Binder mutations against a sigma-70 domain protein

The starting design was an 88-residue minibinder with a proline-rich opening loop and four helices, and the model could not seat it on the target with any confidence. The target was an RNA polymerase sigma-70 domain-containing protein from Bacillota, possibly just one domain of it.

Target sequence: MAGFLSSLAFFIKQLSLLVSYVKNNAFPQPLSPSEEKYYLQRMAEGDLEARNLLIEHNLRLVAHIVKKFENTGEDQEDLISTGTIGLIKAIESFSEGKGTKLATYAARCIENEIFMSLDMHECNRMM

Starting binder: QPFSPFSPPFSLLFSLLSSLSPSDRKKFSRIGKKLANGDFDDDDDFDEAISFLSSAYARARRSGSLSRAADAVFRAILRDLRRARRRR

Here is the predicted structure of the unmutated complex.
């Protein structure tokens, strides 16, 4: 029966821990502007650890945006996982030269990802 | 060290999530519920898990977003699933 169930269960547990982490506001401190700039440069050079650190230190944005959709009747775990996907996409696609701050861009991407998920049912924005 | 990590390492989870299509996310959720309930045991469960994880892994490999640790874990899970499927 074996280790494959333990390995797959590990990913399921990680998602449950992330959801609990976001629900309980157990966020890492936000990066300072200089720290953020440093890790964005490292990520542009291919540093995957910098990418993951940027994602982790912006998880509060997921919690904040998900609250806007709590009245949709959607499962909170689904909202958090979808919002986290939006955050990942935002971090991976962010460009420093456009005059927009990372947090502003990421919040938009998180909202858009959740809206796309909800569009499978209706074509209305949620506020 | 001014940038010490403080949080649990979610790097493997982020690699998986970034590789999932919307339909694969539904499969992942369904498989997770079966694992939690002890209902993950038929050939279709194994085939579904192998299918979506193989697709997620191939996508992650093409995009270059996969750390060495995440690569090893994906490969181990797929190997173990395929081995268990053959034993049935």
């Amino acid at each position: 029966m074996a280790g494959f169930l333990s390995s797959l269960a590990f990913f399921i547990k990680q998602l449950s821990l992330l959801v609990s982490y976001v629900k309980n506001n157990a966020f890492p401190q936000p990066l300072s502007p200089s720290e953020e700039k440093y890790y964005l440069q490292r990520m542009a050079e291919g540093d995957l650890e910098a990418r993951n650190l940027l994602i982790e230190h912006n998880l509060r944005l997921v919690a904040h945006i998900v609250k806007k959709f709590e009245n949709t009747g959607e499962d909170q775990e689904d909202l958090i996982s979808t919002g986290t996907i939006g955050l990942i996409k935002a971090i991976e696609s962010f460009s420093e030269g456009k005059g927009t701050k990372l947090a502003t861009y990421a919040a938009r991407c998180i909202e858009n990802e959740i809206f796309m998920s909800l569009d499978m049912h209706e074509c209305n924005r949620m506020m | 060290q001014p940038f010490s990590p403080f949080s649990p390492p979610f790097s493997l989870l982020f690699s998986l999530l970034s590789s999932l299509s919307p339909s694969d996310r539904k499969k992942f959720s369904r498989i997770g519920k079966k694992l939690a309930n002890g209902d993950f045991d038929d050939d279709d469960d194994f085939d579904e898990a192998i299918s979506f994880l193989s697709s997620a892994y191939a996508r992650a490999r093409r995009s270059g977003s996969l750390s060495r640790a995440a690569d090893a874990v994906f490969r181990a899970i797929l190997r173990d699933l395929r081995r268990a499927r053959r034993r049935r």

All structures and binding effects here were computed, not measured, and could be mistaken. Every mutation was made in the binder, on the best design so far, called the running best.

Round 1. The mutation p.Phe6Ile put a branched aliphatic side chain in place of an opening-loop aromatic that had no reliable contacts. Honestly, the mutant looked like a wash in the prediction. Its placement remained uncertain, and the starting design stayed the running best.

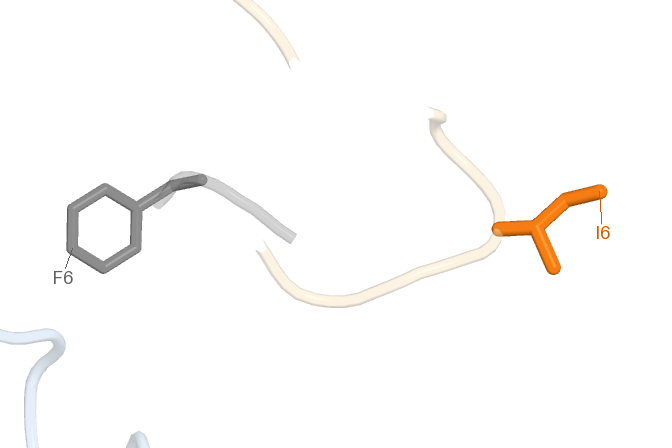
The p.Phe6Ile site, with no target residue near enough to draw; close-ups show the old side chain in gray, the new in orange and target residues in blue. In every panel, a dashed line is a polar contact in that particular model; only those that persist from model to model count as bonds in the text.

Round 2. The pair p.Phe6Lys/p.Phe14Leu changed the same loop position and one in helix 1, neither with known partners yet. From the model, one would have expected this variant to bind more weakly than the running best. It found no dependable pose and was dropped. Losing two aromatic rings may have cost hydrophobic surface, but the mutations could not be judged separately.

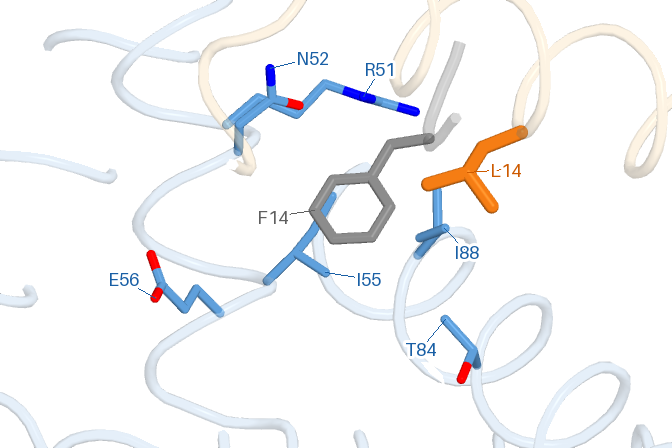
The p.Phe14Leu site with target Arg51, Asn52, Ile55, Glu56, Thr84 and Ile88.

Round 3. In helix 1, p.Leu12Ile exchanged a leucine with no established contacts for its isomer. What this did to predicted binding was essentially nothing. The binder still had no settled position, and the conservative swap was not kept.

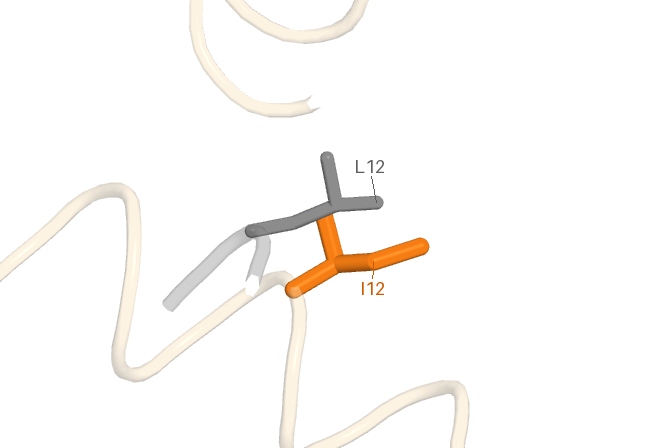
The p.Leu12Ile site, with no target residue within drawing distance.

Round 4. In helix 4, p.Asp80Val replaced an acid, whose partners were still undefined, with a small hydrophobe. Computed scoring placed the variant below the running best, and it was discarded. With neither version docked convincingly, no contact could explain the decline.

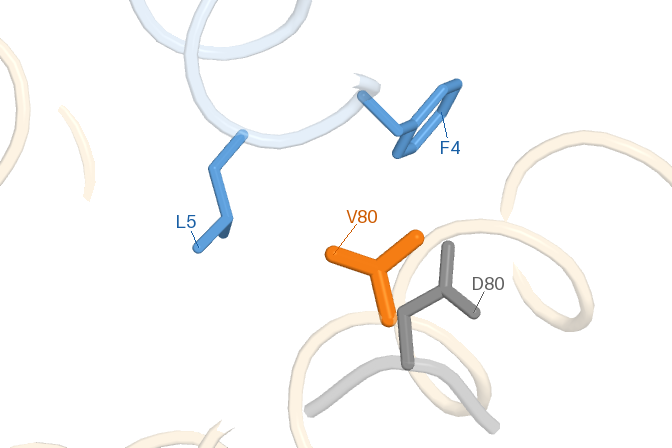
The p.Asp80Val site with target Phe4 and Leu5.

Round 5. The mutation p.Leu53Phe enlarged a helix 3 hydrophobe that had no assignable contact. Honestly, the mutant looked like a large predicted improvement, and it became the running best. The binder now took a confident pose, with Phe53 against target Leu8. The broader ring probably filled out a nonpolar surface facing the target's N-terminal helix.

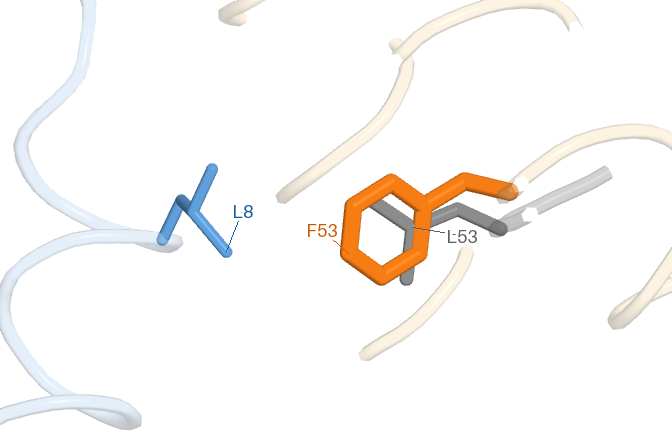
The p.Leu53Phe site with target Leu8.

Round 6. Near the binder's N-terminus, p.Pro2Phe replaced a proline that had no lasting hold on the target. One would have expected the modelled variant to bind just as tightly as the running best. The ring found no stable partner either, so it presumably had nothing to contribute. Pro2 stayed.

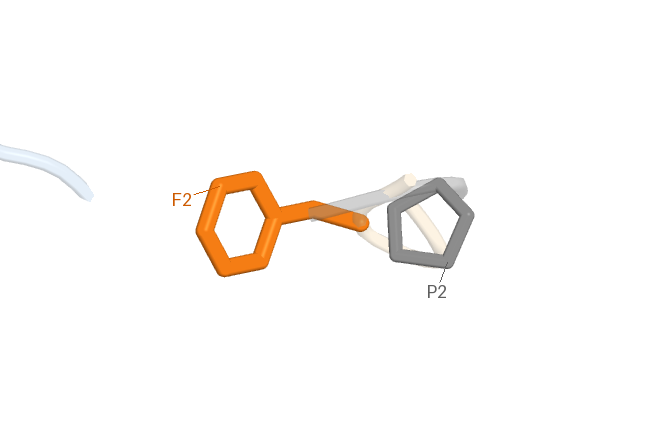
The p.Pro2Phe site, with no target residue close enough to show.

Round 7. The mutation p.Leu12Met altered a helix 1 residue that rested on target Phe11. Its computed effect on binding was essentially nothing. Methionine kept that contact, while binder Phe3 gained target Tyr21 and binder Ser4 lost a hydrogen bond to target Glu56. Together with round 3, this suggested tolerance for similar-sized hydrophobes. Leu12 was retained.

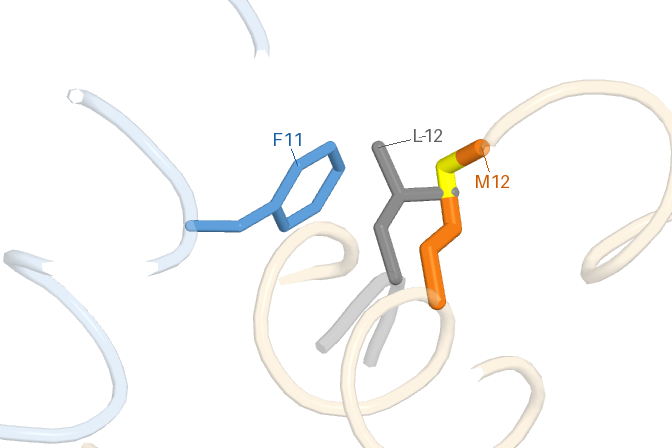
The p.Leu12Met site with target Phe11.

Round 8. In helix 2, p.Lys26Asn replaced a lysine that formed a salt bridge with target Glu74. Scoring of the model placed it far below the running best, and it was rejected. The complex no longer had a trustworthy pose. Short, neutral asparagine could not form the ion pair, which may have helped orient the binder at this stage.

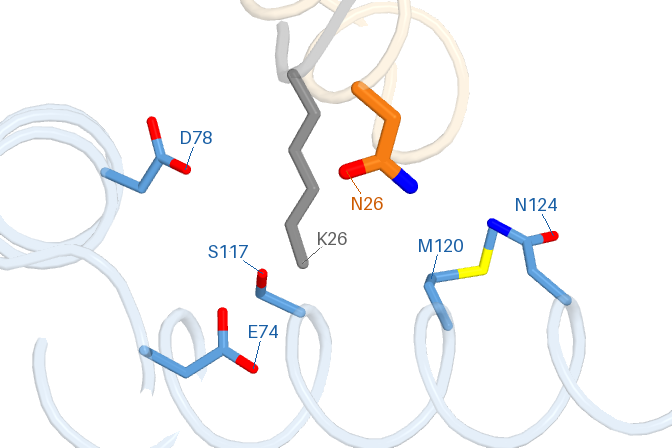
The p.Lys26Asn site with target Glu74, Asp78, Ser117, Met120 and Asn124.

Round 9. In helix 4, p.Leu81Phe enlarged a residue lying against target Leu5. Honestly, the prediction looked like a step backward. Phe81 still reached Leu5, but the pose shifted. Binder Phe6 gained target Ile88, binder Phe10 traded target Leu18 for target Phe10 and Phe11, and binder Pro5 and Pro9 lost contacts. The ring may have fitted only by displacing the binder, and it was not kept.

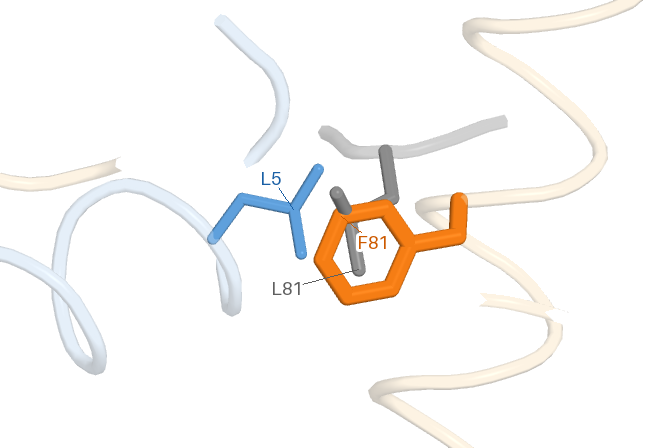
The p.Leu81Phe site with target Leu5.

Round 10. The pair p.Lys26Asn/p.Asp80Met changed the lysine paired with target Glu74 and an aspartate that touched target Phe4 and hydrogen-bonded to the side chain and backbone of target Ser7. One would have expected, from the calculation, far weaker binding than the running best. No reliable pose survived, and both were dropped. Since p.Lys26Asn had done as much alone, methionine's share was unknown.

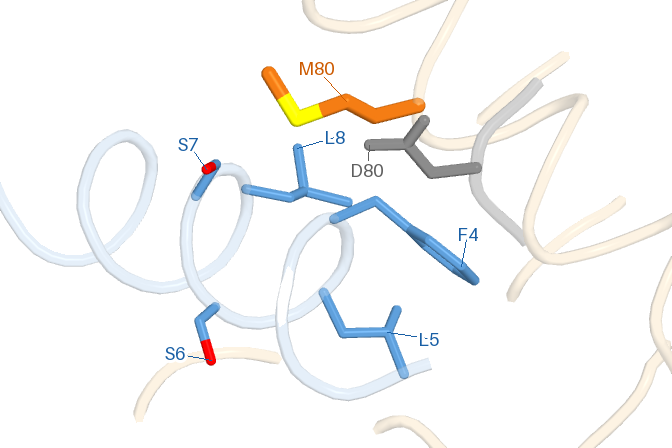
The p.Asp80Met site with target Phe4, Leu5, Ser6, Ser7 and Leu8.

Round 11. In helix 2, p.Ser23Leu replaced a serine that only grazed target Met120. What it did to modelled binding was essentially nothing. Leucine made no persistent contact. Elsewhere, binder Phe14 and Ile77 gained packing while binder Ser4, Pro9 and Pro22 lost contacts, changes that may have cancelled. The running best stood.

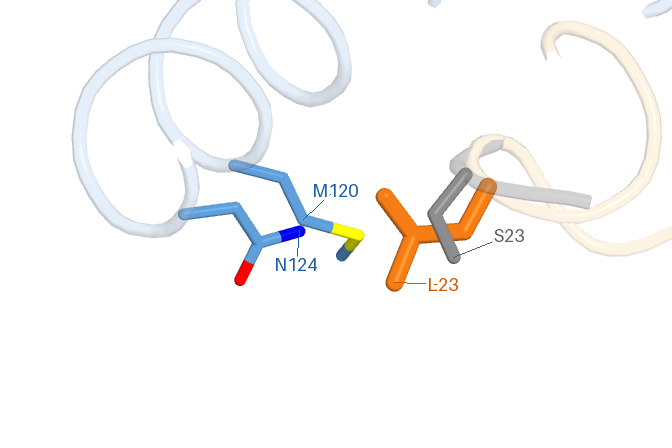
The p.Ser23Leu site with target Met120 and Asn124.

Round 12. The pair p.Leu17Trp/p.Phe53Gln changed a helix 1 leucine resting on target Ile85 and the helix 3 ring resting on target Leu8. Computed scoring put the variant far below the running best. It could not be placed with confidence and was abandoned. Tryptophan may have crowded its site, and glutamine removed the ring gained in round 5; either could have been responsible.

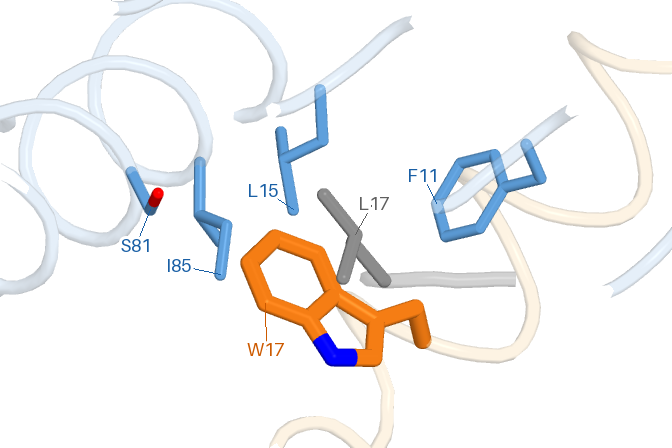
The p.Leu17Trp site with target Phe11, Leu15, Ser81 and Ile85.

Round 13. In helix 4, p.Val73Gln put a longer, polar residue in place of a valine touching target Phe11. Honestly, the mutant looked like a predicted improvement, and it became the running best. Gln73 lay against target Phe10, and the pose shifted. Binder Phe10 gained target Tyr21 and Glu56, and the backbone of binder Leu13 hydrogen-bonded to target Gln14, while binder Ser4, Pro5 and Phe6 lost contacts. The benefit plausibly came from this reseating of helix 1.

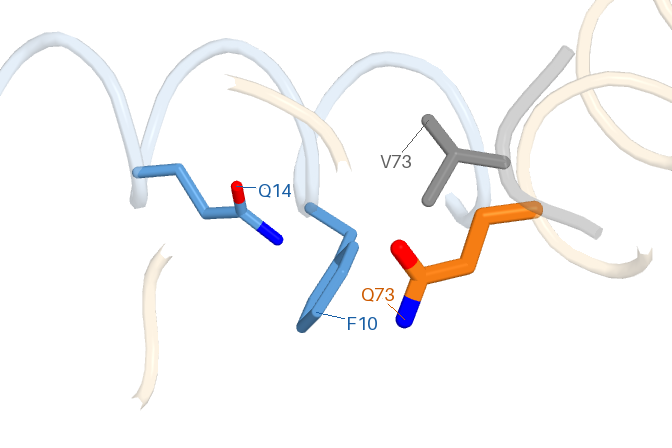
The p.Val73Gln site with target Phe10 and Gln14.

Round 14. The pair p.Phe14Leu/p.Asp80Glu shrank a helix 1 ring nestled among target Asn52, Ile55, Glu56, Thr84 and Ile88, and lengthened the acid that touched target Phe4 and hydrogen-bonded to target Ser7. One would have expected the modelled variant to bind far more weakly than the running best. Its pose became uncertain, and it was set aside. Leucine may have underfilled the pocket, though this round alone could not apportion the loss.

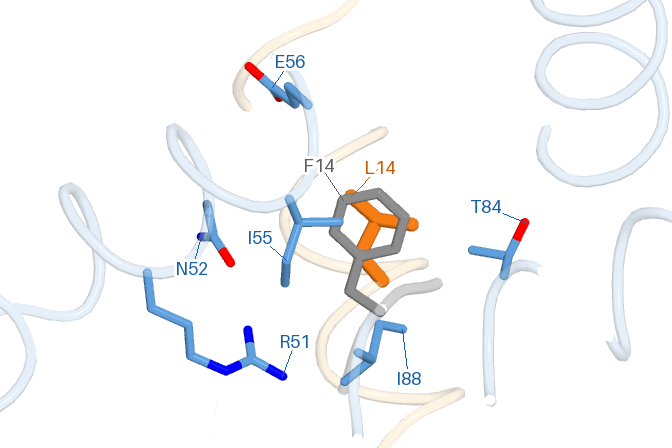
The p.Phe14Leu site with target Arg51, Asn52, Ile55, Glu56, Thr84 and Ile88.

Round 15. Next, p.Asp80Glu was tested alone, again replacing the aspartate beside target Phe4 and Ser7. What it did to predicted binding was reduce it, so Asp80 stayed. Glutamate hydrogen-bonded to target Ser6 and Ser7 and touched target Leu5, but binder Leu81 lost target Leu8. As valine had also fared worse, the site seemed to suit a short polar group. The milder decline than in round 14 implied that p.Phe14Leu had added harm there.

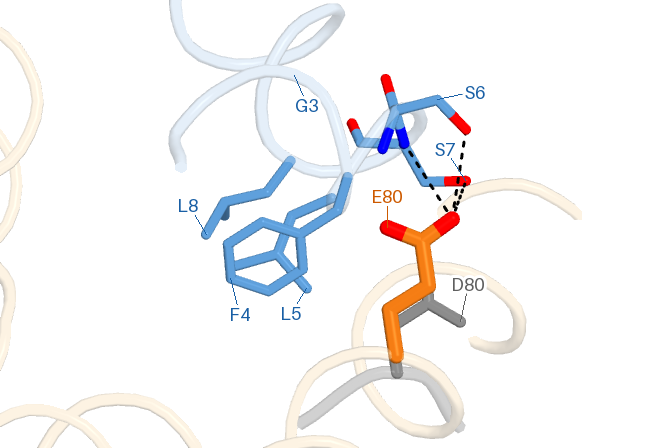
The p.Asp80Glu site with target residues Gly3 through Leu8.

Round 16. In helix 1, p.Leu13Phe enlarged a leucine that sat against target Gln14, Leu15 and Leu18, with a backbone hydrogen bond to Gln14. Scoring of the predicted complex placed it far below the running best, and it was rejected. No convincing pose remained. The rigid ring was probably too bulky where the two backbones came so close.

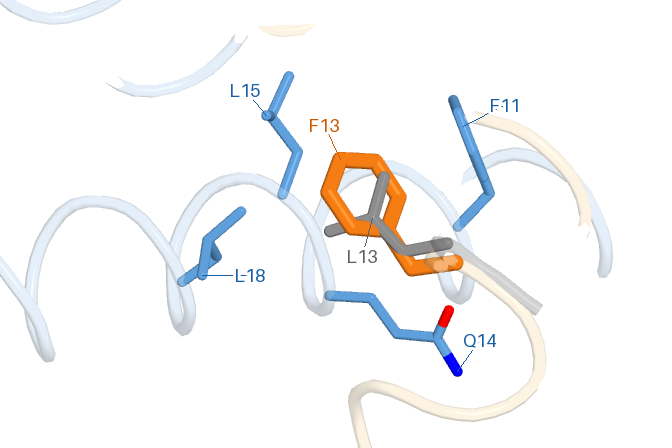
The p.Leu13Phe site with target Phe11, Gln14, Leu15 and Leu18.

Round 17. In helix 2, p.Leu35Val shortened a residue bearing on target Leu8, Phe11 and Ile12. Honestly, the prediction looked like a large step backward, and Leu35 stayed. Valine touched target Leu8, Ala9 and Ile12 but missed Phe11. Binder Leu13, Phe40 and Ile77 found new packing, yet binder Leu13 lost its hold on target Gln14 and binder Phe10 lost target Glu56. The shorter side chain apparently let the surrounding interface slip.

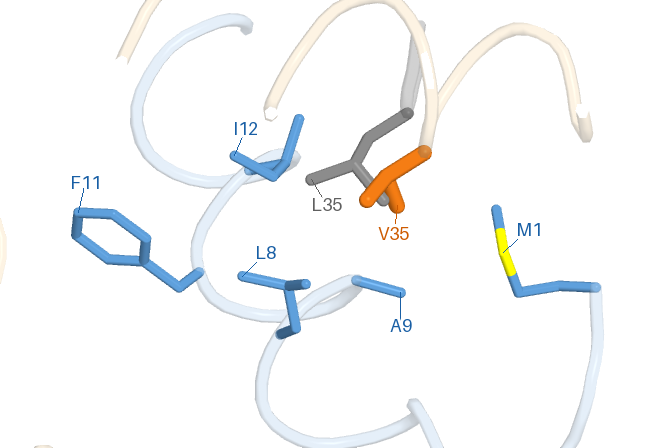
The p.Leu35Val site with target Met1, Leu8, Ala9, Phe11 and Ile12.

Round 18. The pair p.Pro9Ala/p.Ala36Arg changed a helix 1 proline lying against target Glu56 and a helix 2 alanine that just brushed target Ile12. One would have expected the computed variant to bind more tightly, and it became the running best. Arg36 lay along target Leu15 and formed a salt bridge with target Glu77. Ala9 only skimmed target Gln14, Leu17 and Glu56, while the backbone of binder Leu12 gained a hydrogen bond to target Gln14. The ion pair or a relaxed helix 1 could have helped, but neither mutation was tested alone.

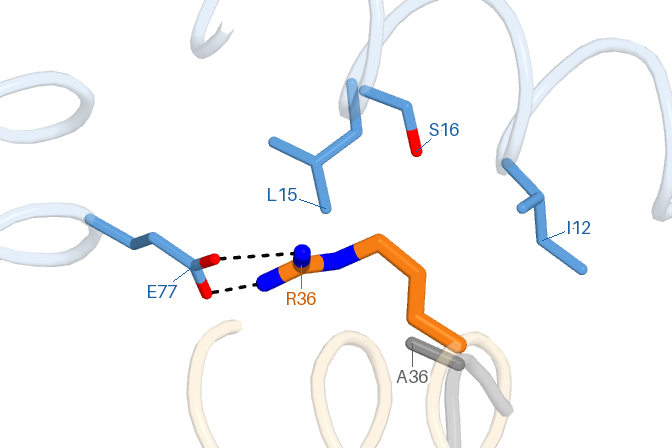
The p.Ala36Arg site with target Ile12, Leu15, Ser16 and Glu77.

Round 19. In helix 2, p.Pro22Arg replaced a proline with no consistent target contact. What it did to predicted binding was essentially nothing. Arginine came near the like charge of target Lys89 and gained no favorable partner, which may explain the lack of benefit. It was not adopted.

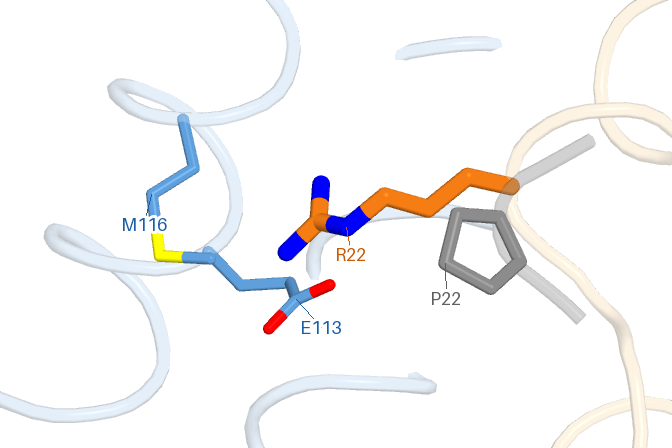
The p.Pro22Arg site with target Glu113 and Met116.

The overall best was the round 18 design, p.Pro9Ala/p.Ala36Arg/p.Leu53Phe/p.Val73Gln. It had a confidently modelled interface and was predicted to bind far better than the start.

Final binder: QPFSPFSPAFSLLFSLLSSLSPSDRKKFSRIGKKLRNGDFDDDDDFDEAISFFSSAYARARRSGSLSRAADAQFRAILRDLRRARRRR

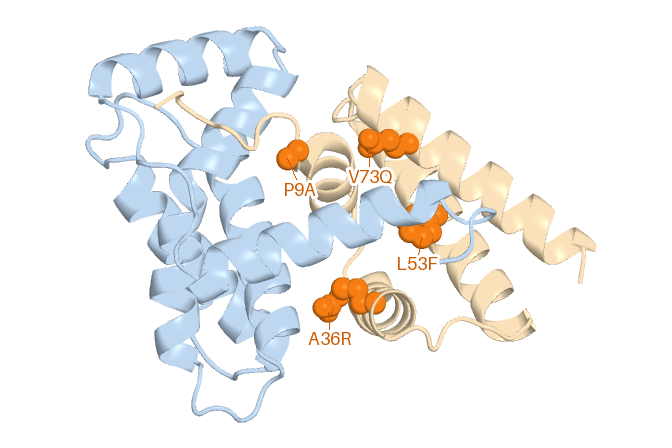
The whole final complex, with the target pale blue, the binder pale orange and side chains that differ from the start as orange spheres.

The predictions favored closely fitted hydrophobes along the target's N-terminal helix: an aromatic at binder position 53 against target Leu8 and Phe11, and leucines at 35 and 13, covering target Leu8 through Leu18. Glutamine at 73 was preferred to valine, in a pose where binder Phe10 spanned target Leu17, Leu18, Tyr21 and Leu59. Binder Phe14 and Leu17 covered the patch around target Ile55, Thr84, Ile85 and Ile88, though neither was mutated alone.

Among polar groups, the predictions favored aspartate at binder position 80 facing target Ser7, and basic residues opposite the target's acids. Binder Arg36 paired with Glu77, and the untested Lys33 and Arg25 paired with Asp75 and Asp78, and with Glu113, respectively. Binder Lys26 also seemed worth keeping, although its bridge to target Glu74 was not among the final contacts.

The predictions disfavored phenylalanine at binder positions 13 and 81, valine at 35, asparagine at 26, and valine or glutamate at 80. Mutations at the loosely engaged positions 2, 22 and 23 brought no predicted gain.